Designing a nanobody against Spore-associated protein A

The target is Spore-associated protein A from Streptosporangiaceae, possibly one domain of it: MHTRKLATLLTGAAVAASATMVMGAAPAGAAGPCGSSYNRVGVYAINHKVDGSRTGTLEVYYSSSTGKNCALTYGYGKYANTKSWKGVAISRGDGSGNDSDAGEFTHYAGPVYVSAPNQCIDVQGTVPDWNTRKLNNVHCG

The starting nanobody, numbered sequentially rather than by an antibody scheme, is: QVQLQESGGGLVQAGGSLRLSCAASGNTDELDAMGWYRQAPGKEREFVAAIAGQFIKRYADSVKGRFTISRDNAKNTVYLQMNSLKPEDTAVYYCASIDGDYWGQGTQVTVSS

Co-folded model of the target and the binder:
């Protein structure tokens, strides 16, 4: 059969099928909470400190046009769409140039930003409460 | 074994400020979130503020905007800057690990009207 299914092209994208598209999550470069010029450069699990179950995801983004890193803390599983205390922080590796966000959020904490071109950053995410993932001196670029 | 020692309490007039310190010693590498609690005479001990890392902070509603928690990891010390103090802030203030395993002996804060 030589004819293409026009339904897969309703969106004007050749990316797989049926989205508004065909797609659930936005492609690279589409707007997310960090902004359209930001691309994801790290994805880190956050786990419950006692039982080890996954509770969240710390995500790190970078924009070459702004020279900034951005971080978000998402809930996972029962915390993905449930109001719970979430936190995120980002800084340069020496603790200068920091930003943070924390509170009772349904989906995520952040976005938070730091300008760190050609520098390393520290990032930390927590959800729920003090169940945390911390990374020091990462994304040095 | 971790030891926590508070300092910086005292007598201050309403509207005044104090800065409490909590120095940690011993095997401090396992200390995660740290916090401040307080107990007034005849009342239950209550949460005041907590910090994870240097920047993720949580406050009791009664102290938001007046108190600031901070941390100096090089000194293994957590601070509580208390501004715009009120007589109802009068209490013994305790430093503790948030999991409750380690507590200081407390420092008295008295706010006169």
């Amino acid at each position: 059969m030589h004819t293409r299914k026009l339904a897969t092209l309703l969106t004007g994208a050749a990316v797989a099928a049926s989205a508004t598209m065909v797609m659930g999550a936005a492609p690279a470069g589409a707007a997310g909470p960090c902004g359209s010029s930001y691309n994801r450069v790290g994805v880190y699990a956050i786990n419950h400190k006692v039982d080890g179950s996954r509770t969240g995801t710390l995500e790190v983004y970078y924009s070459s046009s702004t020279g900034k890193n951005c971080a978000l803390t998402y809930g996972y599983g029962k915390y993905a769409n449930t109001k719970s205390w979430k936190g995120v922080a980002i800084s340069r590796g020496d603790g200068s140039g920091n930003d943070s966000d924390a509170g009772e959020f349904t989906h995520y904490a952040g976005p938070v930003y730091v300008s760190a071109p050609n520098q390393c950053i520290d990032v930390q995410g927590t959800v729920p409460d003090w169940n945390t993932r911390k990374l020091n001196n990462v994304h040095c670029g | 074994q971790v030891q926590l020692q508070e300092s910086g309490g005292g007598l201050v007039q309403a509207g005044g400020s104090l800065r409490l310190s909590c120095a940690a010693s011993g095997n401090t590498d396992e200390l995660d979130a740290m916090g401040w609690y307080r107990q007034a005479p005849g009342k239950e001990r209550e949460f005041v503020a907590a910090i994870a890392g240097q920047f993720i902070k949580r406050y009791a509603d009664s102290v938001k905007g007046r108190f600031t928690i901070s941390r100096d990891n090089a000194k293994n010390t957590v601070y509580l800057q208390m501004n715009s103090l009120k007589p109802e802030d009068t209490a013994v203030y305790y430093c503790a690990s948030i999991d409750g395993d380690y507590w200081g002996q407390g420092t008295q804060v008295t706010v006169s009207s």

All structures and outcomes here come from computational predictions of the interface, and none is measured.

The first design makes the changes F55Y+G100H, and computed binding goes up. In CDR2, Tyr55 does what phenylalanine did, resting on target Ala89, Ser91 and Asn98 with a backbone hydrogen bond to target Ser100. Binder position 100, in CDR3, makes no stable contact before or after, but its neighbour Asp99 gains a salt bridge to target Lys49. That may help, though neither change can be credited alone. This design becomes the baseline, the best so far, on which further changes are made.

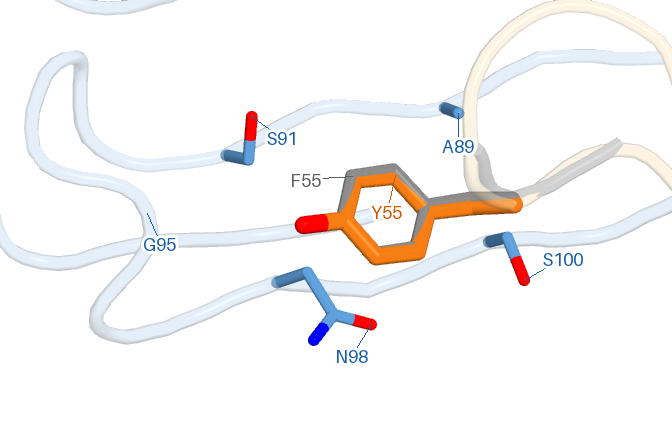
F55Y beside target Ala89, Ser91, Asn98 and Ser100, with the old side chain gray, the new one orange and target residues blue. In every panel, a dashed line is a polar contact in that particular model; only those that persist from model to model count as bonds in the text.

With D101G, computed binding stays about level. Neither aspartate nor glycine at this CDR3 position engages the target steadily, which may be why losing the charge matters little. The baseline keeps Asp101.

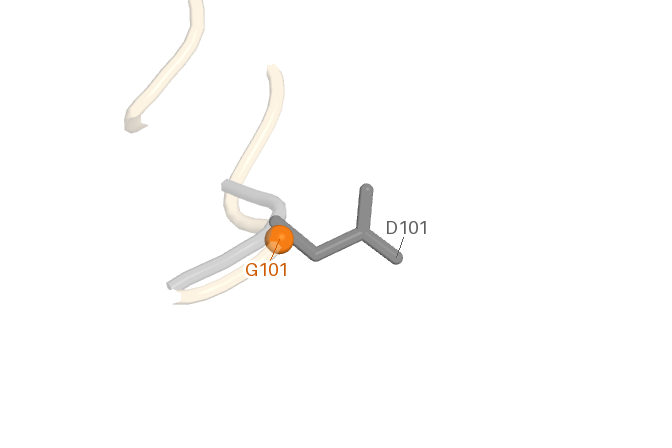
D101G, with no target residue near enough to draw.

Next comes E30G+A52I, and computed binding rises. In CDR2, Ala52 reached only target Trp130, whereas Ile52 lies against target Trp85, Thr126, Trp130 and Thr132. Binder Ile56 picks up contact with target Thr126, while binder Ala33 leaves target Trp130 and binder Gly53 loses a backbone hydrogen bond to target Gln124. Position 30 in CDR1 has no steady contact in either form, so the likelier cause is the larger hydrophobic side chain filling space by the tryptophans. Both changes join the baseline.

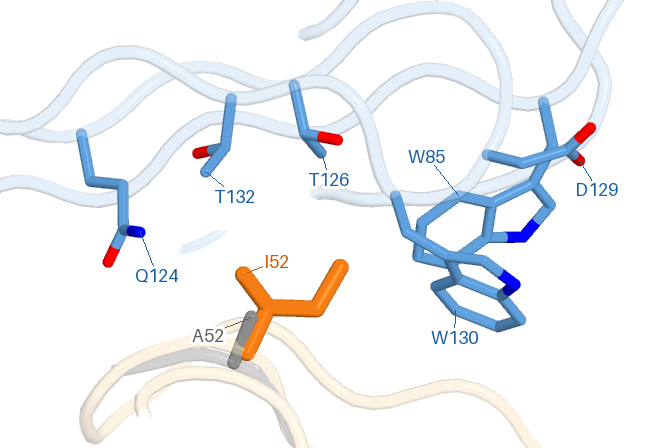
A52I among target Trp85, Thr126, Trp130 and Thr132.

R58K leaves computed binding essentially unchanged. Arg58, in CDR2, lies along target Trp85 and Trp130 and forms salt bridges with target Glu104 and Asp129. Lysine, also long and positively charged, preserves all of this except the Glu104 bridge, suggesting that this bridge is dispensable. Arg58 stays.

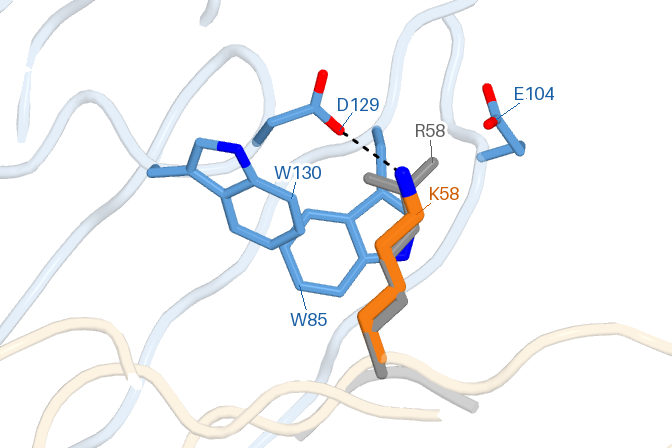
R58K with target Trp85, Glu104, Asp129 and Trp130.

The pair I52P+Y55D sends computed binding far down, and the nanobody can no longer be placed reliably on the target. Proline restricts the backbone where Ile52 met the target tryptophans, and aspartate puts a charge where the Tyr55 ring covered target Ala89, Ser91 and Asn98. Either could be responsible, and neither is kept.

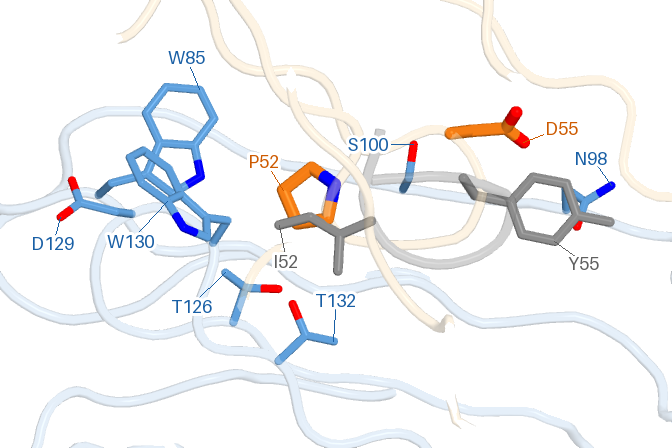
I52P+Y55D with target Trp85, Asn98, Ser100 and Trp130.

With D32S+G53S, computed binding falls steeply. Asp32, in CDR1, had a hydrogen bond to target Gln124 and a salt bridge to target Lys134; serine trades these for a hydrogen bond to target Lys49. In CDR2, Gly53 only grazed Gln124 and Lys134, while Ser53 hydrogen-bonds to Gln124. The lost charge pair or the lost freedom of glycine may outweigh the new bonds. The baseline stands.

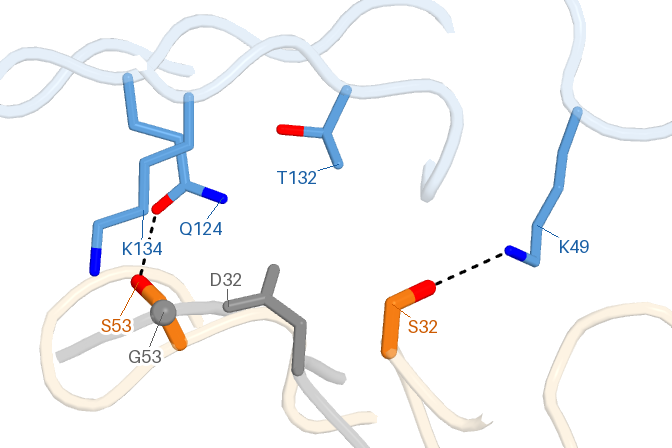
D32S+G53S near target Lys49, Gln124 and Lys134.

R58M+D99Q brings computed binding down sharply, leaving no dependable model of the complex. Methionine cannot replace Arg58's salt bridges to target Glu104 and Asp129. Binder Asp99 only brushes target Lys49 in this baseline, so position 58 is the stronger suspect, although the pair does not separate them. Both changes are dropped.

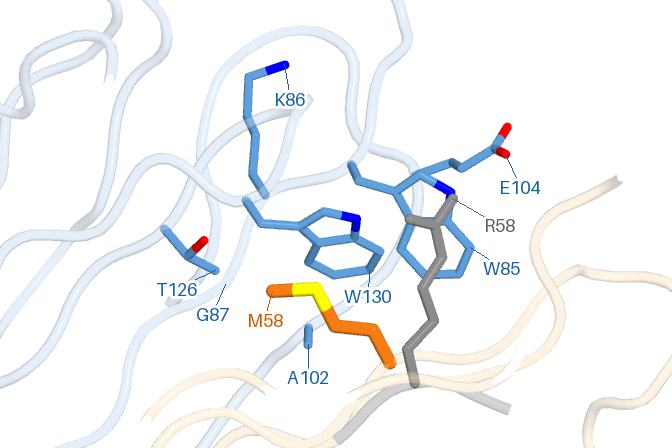
R58M beside target Trp85, Glu104 and Trp130.

For G53H+R58Y, computed binding goes a long way down, and the nanobody sits differently on the target. His53 finds no steady partner. Tyr58 keeps target Trp85 but lacks arginine's salt bridges and Trp130 contact. It instead covers target Gly87, Val88, Ala89, Ala102, Gln124 and Thr126, hydrogen-bonding to the last. This is largely the surface binder Ile56 occupied, so one residue's rich contacts can belong to a poorer overall arrangement. The baseline is retained.

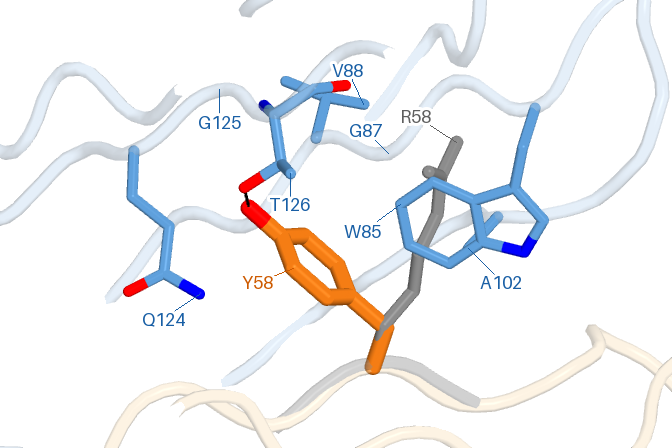
R58Y with target Trp85, Gly87, Val88 and Thr126, the old binder laid onto the new pose.

The single change I56D lowers computed binding greatly, and no trustworthy placement emerges. Ile56, in CDR2, sits on the target strands at Trp85, Gly87, Val88, Ala89, Gln124 and Thr126. Aspartate would probably pay heavily to shed its water on this uncharged patch, while offering less nonpolar surface. Ile56 remains.

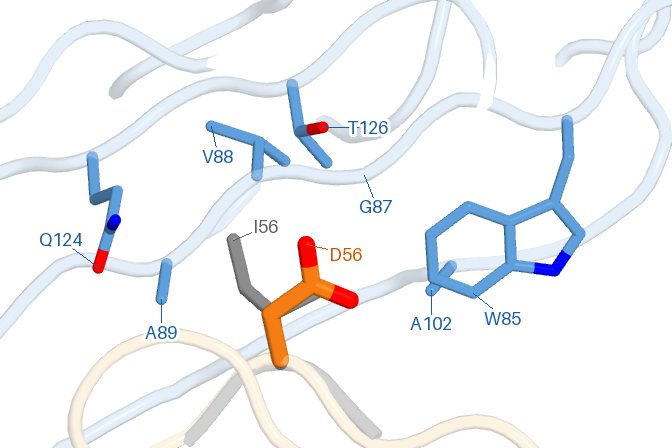
I56D laid onto the earlier pose, by target Trp85, Gly87, Val88 and Ala89.

With A33I, computed binding goes up. Ala33, in CDR1, had no steady contact in the baseline, but isoleucine reaches target Trp130. Some contacts are lost: binder Tyr55 with target Ala89, binder Ile56 with target Thr126, and the bridge from binder Arg58 to target Glu104. Added hydrophobic cover on the indole ring apparently outweighs them, and Ile33 enters the baseline.

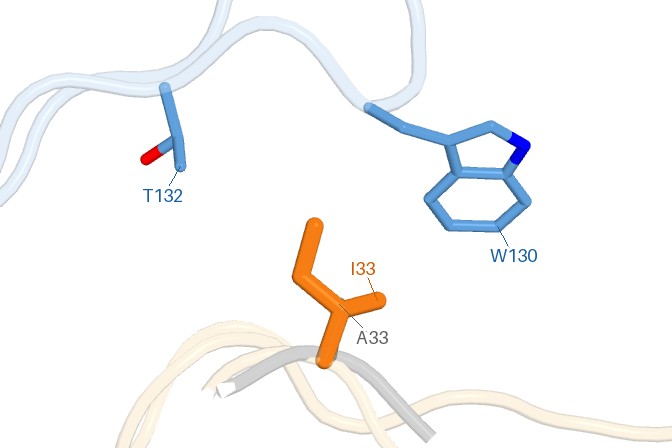
A33I next to target Trp130 and Thr132.

G53Q produces a large drop in computed binding. Glutamine presses against target Gln124 and Lys134, which glycine hardly reached, and binder Asp32 loses its bonds to both. Binder Tyr55 also leaves target Ser91. New hydrogen bonds, from the binder's Ile52 backbone to target Gln124 and from Tyr55 to the backbone of target Gly95, do not compensate. Glycine may serve by leaving room for Asp32, and it is kept.

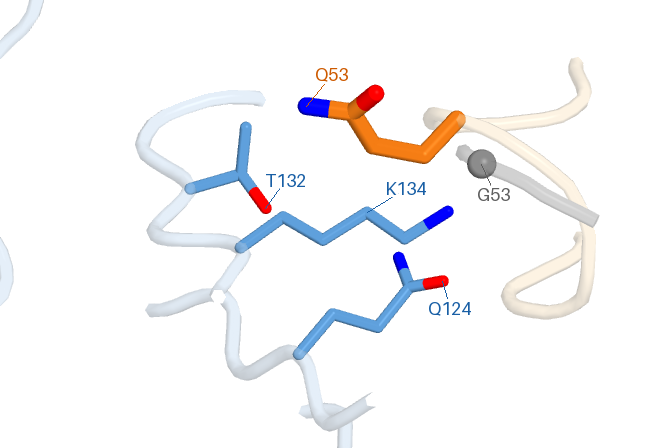
G53Q with target Gln124, Thr132 and Lys134.

When the changes are I33M+I56E, computed binding plunges and the nanobody's position becomes uncertain. Methionine alters the side chain facing target Trp130, while glutamate brings charge to the patch around target Val88. The resemblance to I56D points to glutamate, without clearing methionine. Neither is adopted.

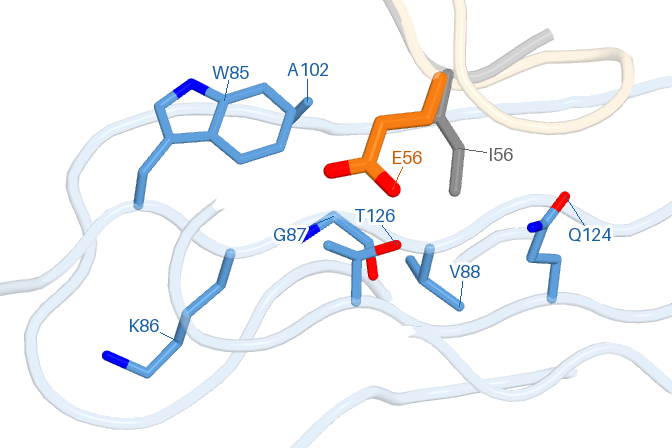
I56E laid onto the earlier pose, near target Trp85, Gly87, Val88 and Gln124.

After I56N+K57W, computed binding is far lower, with no convincing bound arrangement. Asparagine is neutral but polar, and may cover the target strands poorly compared with isoleucine. However, binder Lys57 only skimmed target Trp85 and Ala102, and a bulky tryptophan there could also disturb CDR2. The baseline is unchanged.

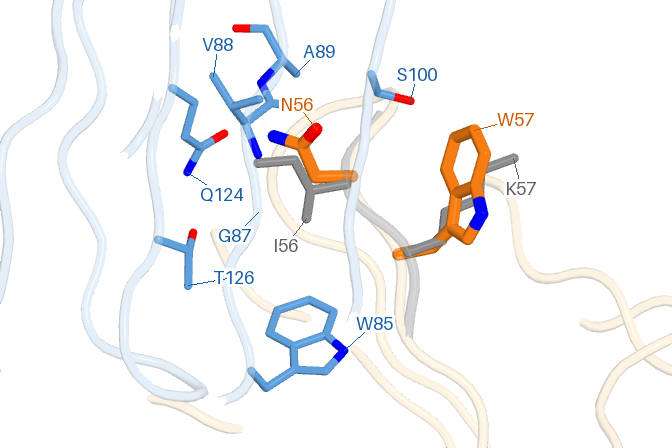
I56N+K57W laid onto the earlier pose, with target Trp85, Val88, Ala89 and Gln124.

I52W+R58S cuts computed binding severely, and the prediction settles on no reliable complex. Tryptophan may be too large for the space Ile52 fills beside target Trp85 and Trp130. Serine lacks both arginine's reach along those rings and its charge for target Asp129. The effects cannot be separated, and both changes are discarded.

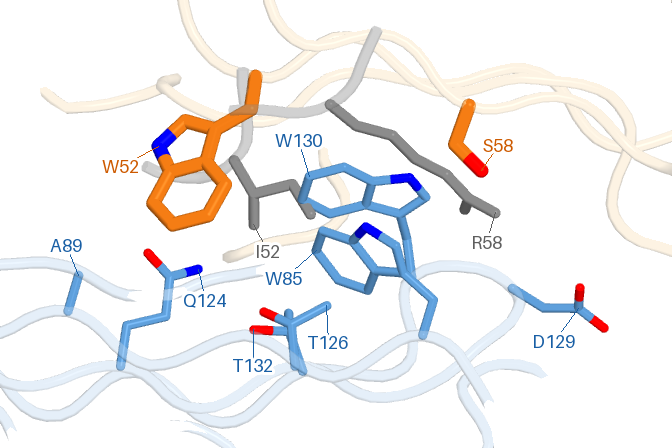
I52W+R58S among target Trp85, Thr126, Asp129 and Trp130.

With I52L+Y55S, computed binding goes down by a wide margin. Leucine retains target Thr126 but loses Trp85, Trp130 and Thr132. Binder Ser55 keeps the backbone hydrogen bond to target Ser100 but gives up the ring's contacts with target Ser91 and Asn98. Since leucine and isoleucine are isomers, shape may matter at position 52, although the missing ring could also explain the fall. The baseline holds.

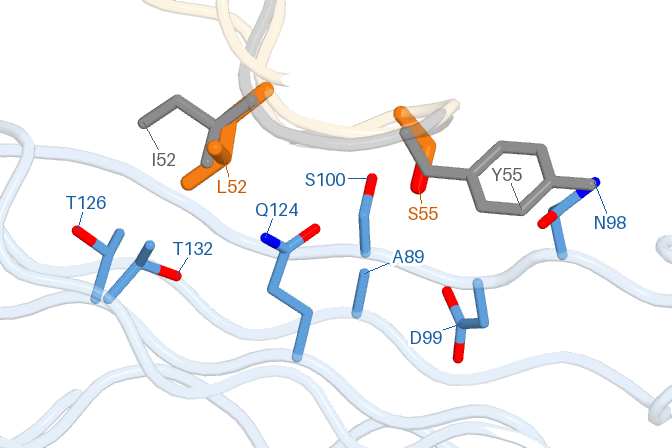
I52L+Y55S with target Asn98, Ser100, Thr126 and Thr132.

R58V, made alone, takes computed binding far down and leaves the nanobody without a credible placement. Short, uncharged valine cannot pair with target Asp129 and probably cannot extend along target Trp85 and Trp130 as arginine does. Together with the tolerated lysine, this suggests a need for length, positive charge or both. Arg58 is retained.

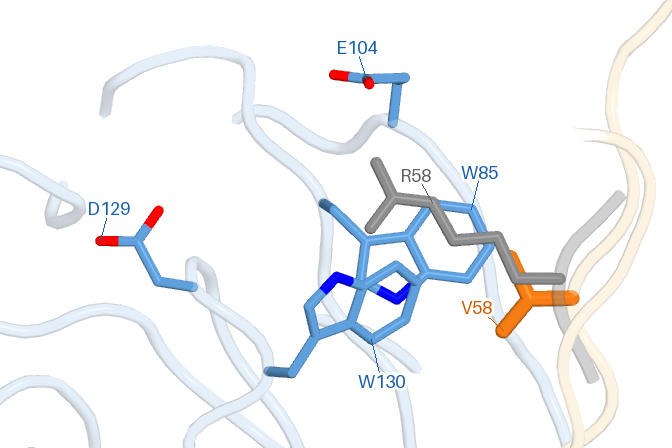
R58V near target Trp85, Glu104, Asp129 and Trp130.

The best design overall carries E30G+A33I+A52I+F55Y+G100H, and its computed binding is far above that of the starting nanobody.

Its sequence is: QVQLQESGGGLVQAGGSLRLSCAASGNTDGLDIMGWYRQAPGKEREFVAAIIGQYIKRYADSVKGRFTISRDNAKNTVYLQMNSLKPEDTAVYYCASIDHDYWGQGTQVTVSS

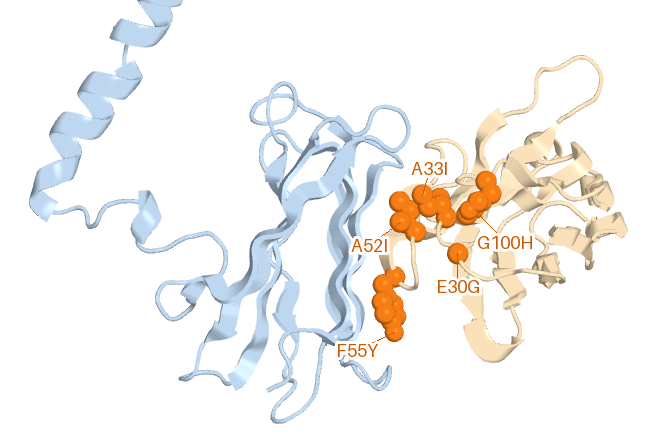
The whole final complex, with the target pale blue, the binder pale orange and side chains that differ from the start as orange spheres.

The predictions favor a binder that surrounds target Trp130 with nonpolar side chains, here Ile33, framework Phe47, Ala50, Ile52 and Ile98. The benefit of isoleucine at 33 is shown by a single change, while that at 52 is inferred from pairs. CDR2 carries much of the remaining interface. It does best with hydrophobic Ile56 on the target strand from Trp85 to Ala89, an aromatic ring at 55 over target Ser91 and Asn98, and arginine or lysine at 58 to span the target tryptophans and pair with Asp129. By target Gln124 and Lys134, the favored arrangement is an acidic binder Asp32 with glycine at 53.

Single changes argue against aspartate at binder position 56, valine at 58 and glutamine at 53. Paired changes extend the warning, less firmly, to other polar residues at 56, other uncharged ones at 58, other side chains at 53, small polar ones at 55, and proline, leucine or tryptophan at 52. Added contacts are best sought where they leave these predicted anchors in place.